The target was a DUF4372 domain-containing protein from Bacteroidota. Its binding site was a largely helical surface of aliphatic and aromatic side chains, bordered by polar and charged residues.

Target sequence: MGLFRRDKNTNKPVIRQIIDLIPIHLLQRVIQTHQTDKYCHKYKTYDQLVALMFEQLFRCSTLEDISVGIGASKTFIRDLGLEQSPAKSTMSDGNRKRDYKVFESLYMNLLSYYSHLLKKHSYRKTIDEI

The starting design was a three-helix minibinder of 66 residues: MKTPEERAKDLMEELIERTETGEFSEEEEREALEIIQSLVLENPDFGVYPLLYLVLVSVKRFKRNY

Computed backbone of the complex, before any changes:
């Protein structure tokens, strides 16, 4: 009998459990390749990734929704691996300035890394089509 | 027979495929996110599919806006 339930003893939020599936070396490599943390003191590529995934998973309508949602508690901020909830202006600047190719590369590297879990045709549909 | 786990994998791969090849409506996105939540809660090993979906959607929205 397959157990479909997650282990609730981890006490990690669902979004953090998903984020933790990213091999840190893959993330570090794409960030270095695209230089997207160079000269960043706050709101690094990781922080932006978390904000983007939060936006999608929680269906935020505005950047303010993201900031308020992540900032709901200091515990949640830390559970996401953040030092602070990003401000609306910080996210707006990051969205305008950070090279989105870091996220394209991340996707392609994740497809390759996890190819053994996927049906053949799925990972062959490449970033060029999105 | 496919197990419930195998059926969930097939469904998630279909959703990723639809996302890669076409536009999706707000309702389709909501349905995909509900499936993602269910998969993660019921099967922690399925988190790879939600991860791939969320990154892909983020990339596509990012490209549309910037």
């Amino acid at each position: 009998m397959g157990l479909f339930r997650r282990d609730k003893n981890t006490n990690k939020p669902v979004i953090r459990q998903i984020i933790d599936l990213i091999p840190i070396h893959l993330l570090q490599r794409v960030i270095q390749t695209h230089q997207t943390d160079k000269y960043c003191h706050k709101y690094k590529t990781y922080d932006q990734l978390v904000a983007l995934m939060f936006e999608q998973l929680f269906r935020c309508s505005t950047l303010e929704d993201i900031s308020v949602g992540i900032g709901a508690s200091k515990t949640f901020i830390r559970d996401l691996g953040l030092e602070q909830s990003p401000a609306k202006s910080t996210m707006s600047d990051g969205n305008r300035k950070r090279d989105y190719k870091v996220f394209e590369s991340l996707y392609m590297n994740l497809l390759s890394y996890y190819s053994h879990l996927l049906k053949k045709h799925s990972y062959r549909k490449t970033i060029d089509e999105i | 027979m496919k197990t419930p786990e195998e059926r969930a994998k097939d469904l998630m791969e279909e959703l990723i495929e639809r996302t890669e090849t076409g536009e999706f409506s707000e309702e389709e996105e909501r349905e995909a996110l509900e499936i993602i939540q269910s998969l993660v809660l019921e099967n922690p090993d399925f988190g790879v599919y939600p991860l791939l979906y969320l990154v892909l959607v983020s990339v596509k929205r990012f490209k549309r806006n910037y």

Each mutant was ranked against the current lead, initially the starting design, and all substitutions were in the binder. No binding was measured, and every structure and outcome was a computed prediction.

## Mutant 1: positions 2 and 41

When p.Lys2Ala + p.Leu41Tyr was made, predicted binding stayed about level. Ala2 removed a positive loop charge near target Lys119, while Tyr41 in helix 2 only grazed target Arg5, where leucine had rested against Arg6 and Val14. Binder Asp10 and Glu13 also lost their links to target Lys119, so relief of repulsion may have offset lost contacts. The pair was not kept.

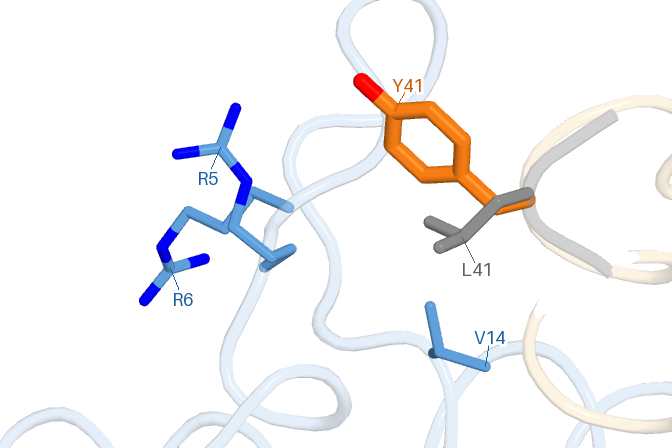
The p.Leu41Tyr site, with the old side chain in gray, the new one in orange and target Arg5, Arg6 and Val14 in blue. Here and below, any dashes link polar atoms that lie close in one sampled model; the description keeps to bonds found in a majority of the models.

## Mutant 2: position 55

The p.Val55Ala mutant was predicted to lose affinity and was set aside. Val55 in helix 3 had lain against target Tyr107. The mutant could not be placed reliably on the target, so the likely cause, poorer hydrophobic packing by the smaller side chain, remained an inference.

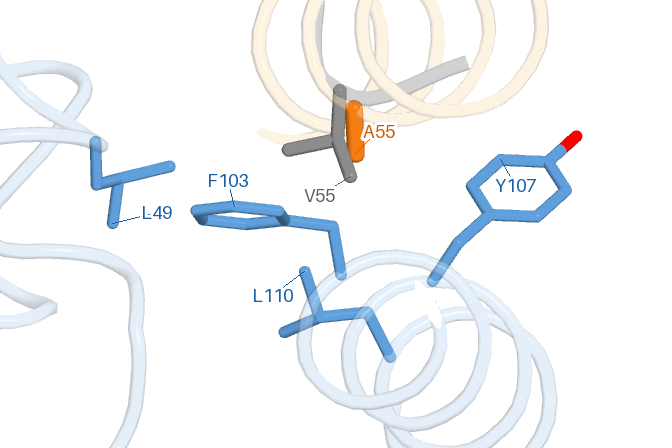
The p.Val55Ala site with target Leu49, Phe103, Tyr107 and Leu110.

## Mutant 3: position 48

Placed in the current lead, p.Val48Pro seemed inconsequential for modelled binding and was not adopted. Proline, near the start of helix 3, met target Tyr114 and Leu117 as valine had. Elsewhere, binder Glu34 gained a salt bridge to target Arg59, while contacts with target Leu57 and Ile130 were reduced.

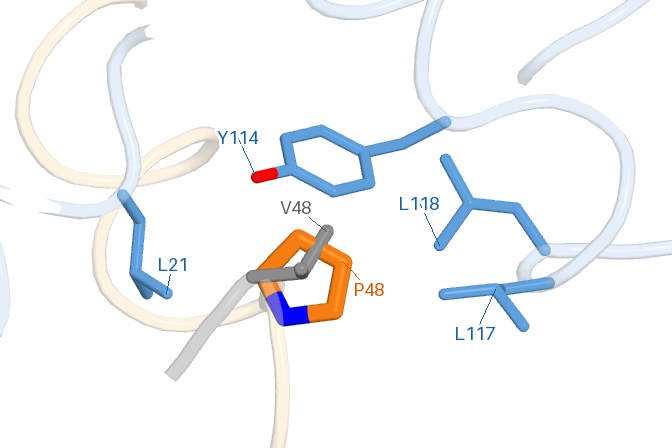
The p.Val48Pro site with target Leu21, Tyr114, Leu117 and Leu118.

## Mutant 4: positions 13 and 58

The prediction marked p.Glu13His + p.Ser58Ala as neutral for binding, and the current lead stood. Glu13 in helix 1 had touched target Leu118 and hydrogen-bonded to the Lys119 backbone, whereas histidine lay against target Tyr123. Ser58 in helix 3 had contacted target Leu52, while alanine scarcely reached that residue or Phe103.

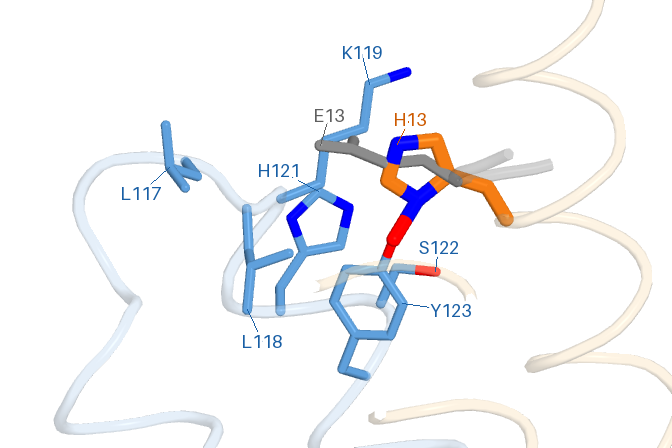
The p.Glu13His site with target Leu118, Lys119 and Tyr123.

## Mutant 5: positions 20 and 63

Introduced together, p.Glu20Ser + p.Lys63Ile was a predicted setback for binding and was dropped. Glu20 in helix 1 had hydrogen-bonded to target Tyr107. Lys63 in helix 3 had engaged target Tyr100, Glu104 and the Ile130 backbone through packing, a salt bridge and a hydrogen bond, respectively. Isoleucine could supply neither polar interaction, but no reliable complex was obtained, and neither substitution could be blamed alone.

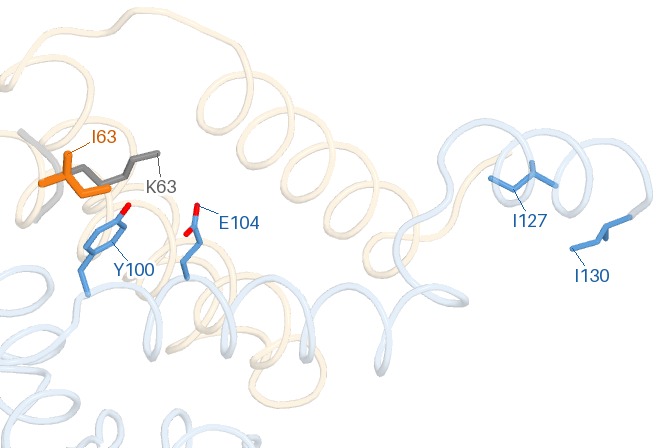
The p.Lys63Ile site with target Tyr100, Glu104 and Ile130.

## Mutant 6: positions 21 and 66

When p.Thr21Asn + p.Tyr66Gln was made, predicted binding went up, and the mutant became the current lead. Thr21 in helix 1 had lacked a stable partner, whereas asparagine hydrogen-bonded to target Lys125. At the C-terminus, tyrosine had leaned on target Asn95 and Arg96; glutamine instead bonded to the backbone of target Asn95 and Arg98 and touched Tyr100. Amides, which both donate and accept hydrogen bonds, plausibly suited these polar margins, although their separate contributions were unresolved.

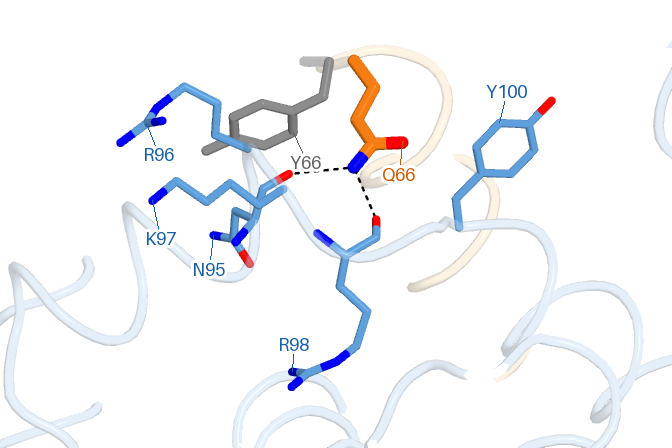
The p.Tyr66Gln site with target Asn95, Arg96, Arg98 and Tyr100.

## Mutant 7: positions 50 and 58

The p.Pro50Phe + p.Ser58Met mutant was predicted to gain greatly in affinity and became the current lead. Within helix 3, Pro50 had only brushed target Ile18, but phenylalanine engaged both Ile18 and Leu57. Methionine kept serine's contact with target Leu52 and extended to Leu49 and Phe103. Fuller burial of hydrophobic surface was the likely explanation, and removing proline may also have steadied the helix. The gain could be assigned only to the pair.

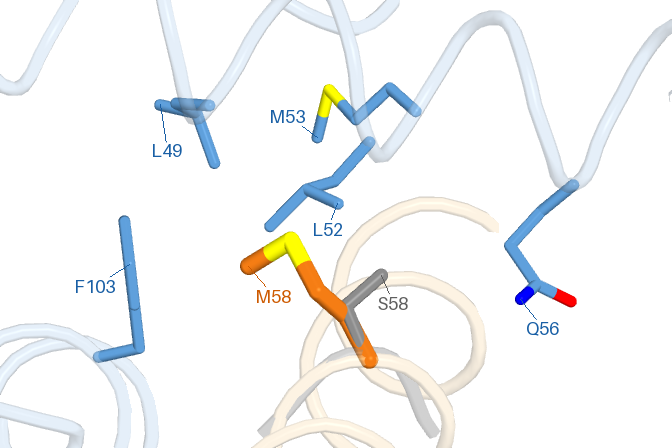
The p.Ser58Met site with target Leu49, Leu52 and Phe103.

## Mutant 8: positions 20 and 54

In the current lead, p.Glu20Trp + p.Leu54Tyr appeared to matter little for predicted binding and was not kept. Tryptophan gave up the hydrogen bond to target Tyr107 but lay across Tyr107, Met108 and Thr126. In helix 3, Tyr54 exchanged leucine's contacts with target Gln56 and Leu57 for Leu49, Leu52 and Met53, including backbone hydrogen bonds. These trades may have balanced out.

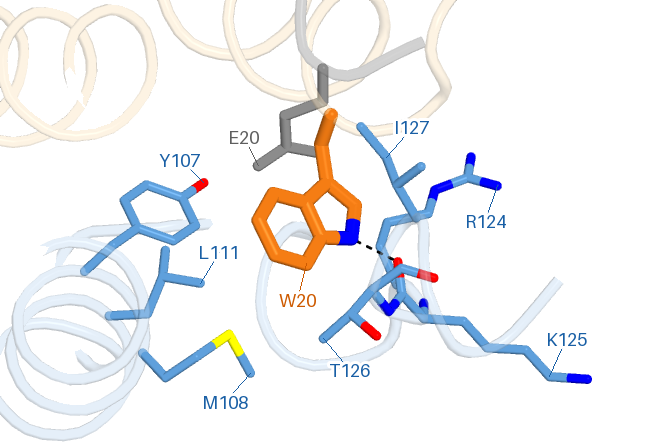
The p.Glu20Trp site with target Tyr107, Met108 and Thr126.

## Mutant 9: positions 51 and 59

The computed verdict on p.Leu51Phe + p.Val59Phe was neutral for binding, leaving the current lead in place. Phe51 retained target Ile18, Leu21, Ile22 and Leu110 as partners and added Tyr114. Phe59 retained target Phe103 and Glu104 and added Tyr100. The smaller residues probably filled these helix 3 sites adequately already.

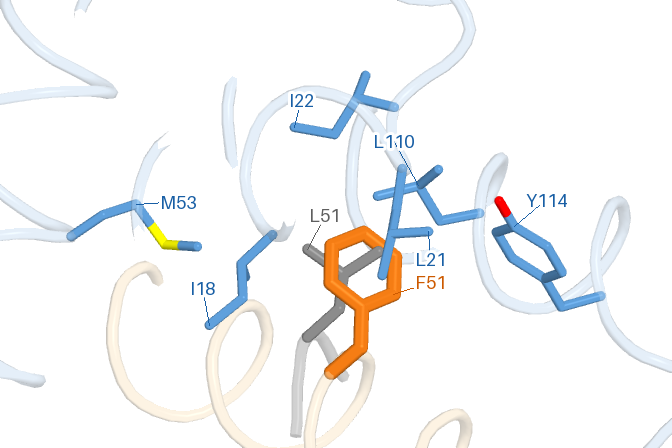
The p.Leu51Phe site with target Ile18, Leu21, Ile22, Leu110 and Tyr114.

## Mutant 10: positions 14 and 45

Introduced into this binder, p.Glu14Trp + p.Asp45Trp was a large setback for predicted binding and was rejected. Glu14 in helix 1 and Asp45 in helix 3 had only skimmed target Lys120 and Met1, respectively. Trp14 found no lasting partner, while Trp45 met target Leu117. The binder shifted, and its Glu13 lost hold of target Leu118, Lys119 and Lys120. Added bulk or lost charge at either position may have displaced it.

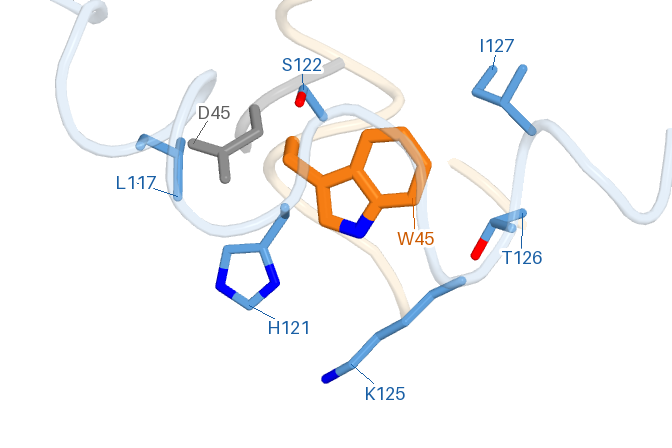
The p.Asp45Trp site, with the old binder laid onto the new pose, and target Leu117, His121 and Ser122.

## Mutant 11: position 59

With p.Val59Ile, expected binding stayed put, and valine was retained. Isoleucine kept the contacts with target Phe103 and Glu104 and reached Tyr107, while binder Gln66 lost its bond to target Asn95. As with phenylalanine, extra size here brought no evident benefit.

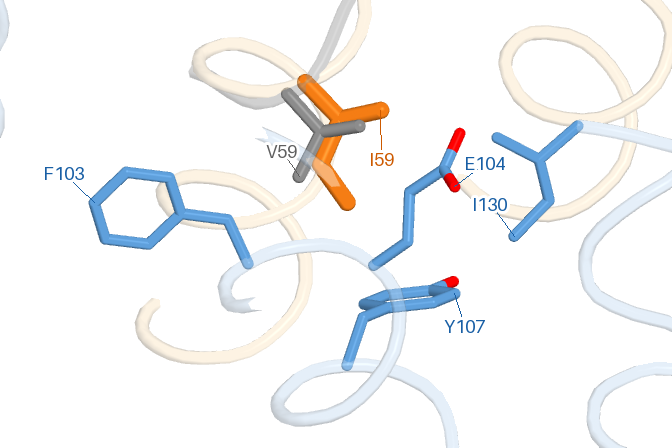
The p.Val59Ile site with target Phe103, Glu104 and Tyr107.

## Mutant 12: position 34

The p.Glu34Arg mutant was predicted to keep roughly the affinity of the current lead and did not replace it. This charge reversal in helix 2 reduced a salt bridge with target Arg59 to a glancing contact. Either the bridge contributed little, or a new hydrogen bond from binder Arg61 to target Gln56 may have compensated.

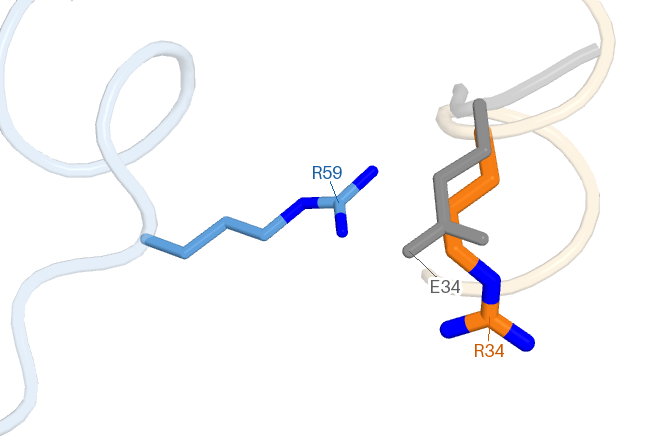
The p.Glu34Arg site with target Arg59.

## Mutant 13: positions 48 and 55

Placed in the current lead, p.Val48Pro + p.Val55Ser seemed to have little net effect on modelled binding and was not carried forward. Pro48 preserved the contacts with target Tyr114 and Leu117. Val55 had rested against target Leu106 and Tyr107, whereas the small, polar serine only grazed target Met53, Tyr107 and Leu110. The contacts did not explain why this looser fit was tolerated.

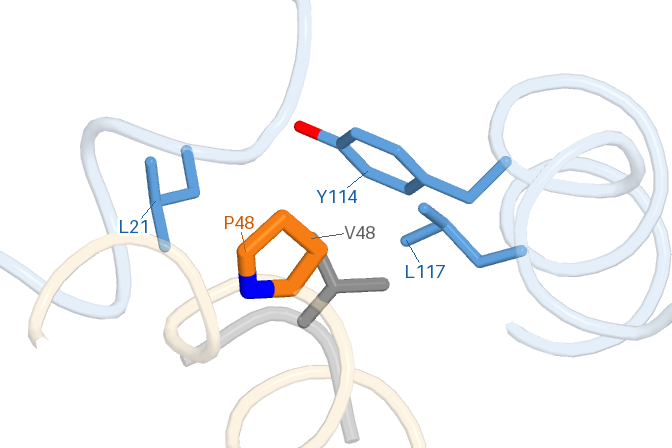
The p.Val48Pro site with target Leu21, Tyr114 and Leu117.

## Mutant 14: position 58

The prediction rated p.Met58Phe neutral for binding, so methionine stayed. The ring still met target Leu52 and Phe103, though no longer Leu49, suggesting that either large hydrophobic side chain could serve here.

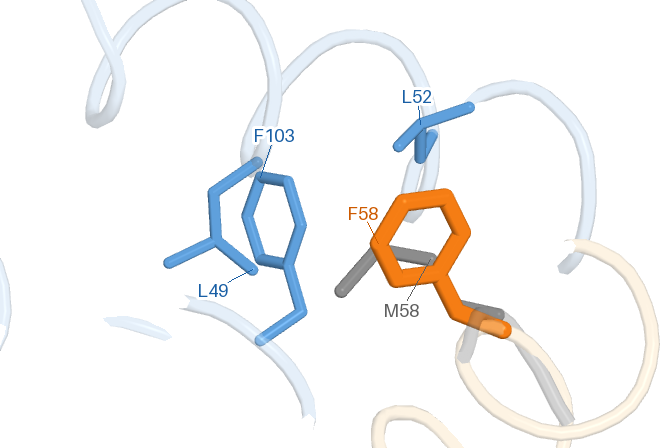
The p.Met58Phe site with target Leu49, Leu52 and Phe103.

## Mutant 15: positions 20 and 61

Introduced together, p.Glu20Asp + p.Arg61Gln was a neutral change for predicted binding and was not retained. The shorter Asp20 preserved the hydrogen bond to target Tyr107 and touched Thr126. In helix 3, Gln61 gave up arginine's salt bridge with target Glu55 and hardly reached Gln56, suggesting that this bridge was dispensable.

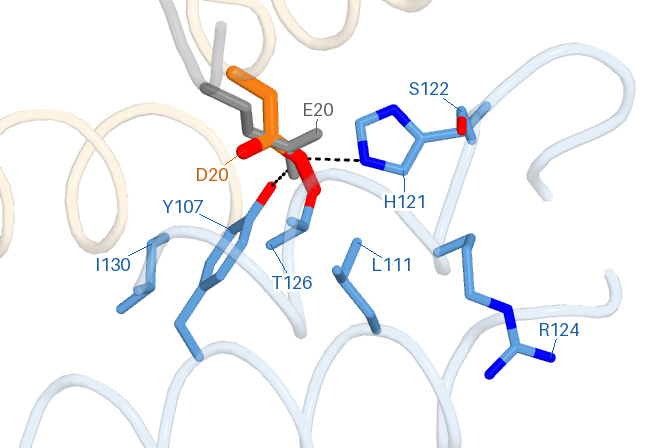
The p.Glu20Asp site with target Tyr107 and Thr126.

## Mutant 16: position 48

When p.Val48Pro was made alone in the current lead, predicted binding went up, and the substitution was kept. Proline met target Tyr114 and Leu117 just as valine had, but binder Leu41, Tyr49 and Leu54 gained packing against target Gly2, Leu117 and Ile18, respectively.

Because the same substitution had been neutral in the starting design, its benefit apparently depended on context. Proline often suits the beginning of a helix and may have helped only once Pro50 had been replaced. Comparison with mutant 13 also implied that Ser55 had cancelled this gain.

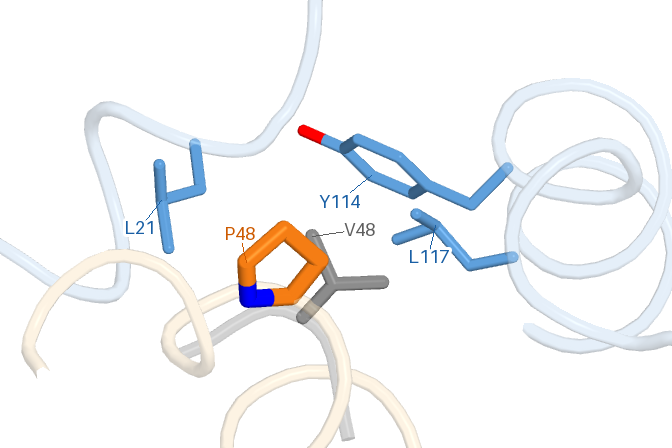
The p.Val48Pro site with target Leu21, Tyr114 and Leu117.

## Preferences of the target

The best design carried p.Thr21Asn + p.Val48Pro + p.Pro50Phe + p.Ser58Met + p.Tyr66Gln. It ranked far above the start in predicted binding, and its interface was modelled with confidence.

Final sequence: MKTPEERAKDLMEELIERTENGEFSEEEEREALEIIQSLVLENPDFGPYFLLYLVLVMVKRFKRNQ

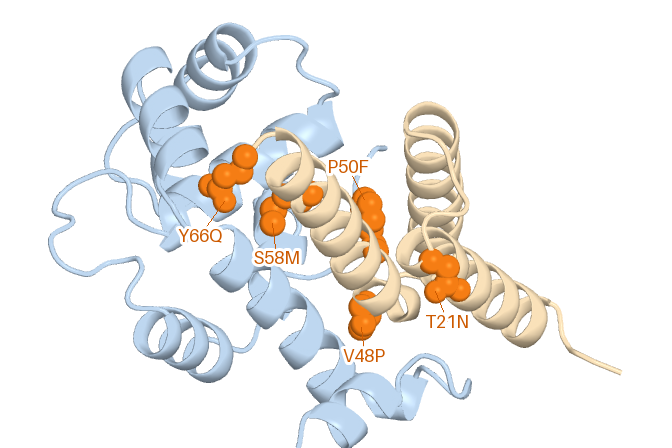
The whole final complex, with the target in pale blue, the binder in pale orange and side chains differing from the start as orange spheres.

The predictions favored an interface carried by the hydrophobic face of binder helix 3. The largest gain came jointly from Phe50, against target Ile18 and Leu57, and Met58, against target Leu49, Leu52 and Phe103; phenylalanine served about equally at position 58. Binder Leu51, Leu52, Leu54, Val55, Val59 and Phe62 filled out this face. Valine was preferred to alanine or serine at position 55, mutants with larger residues at 51, 54 or 59 offered no advantage, and proline at 48 helped only in the improved background.

At the margins, the predictions favored the amides Asn21 and Gln66 as a pair, although only Gln66 kept its hydrogen bonds in the final model. The salt bridges of binder Glu34 and Arg61 appeared replaceable. The changes they disfavored were shrinking binder Val55, replacing Glu20 and Lys63 together with serine and isoleucine, and placing tryptophans together at peripheral positions 14 and 45.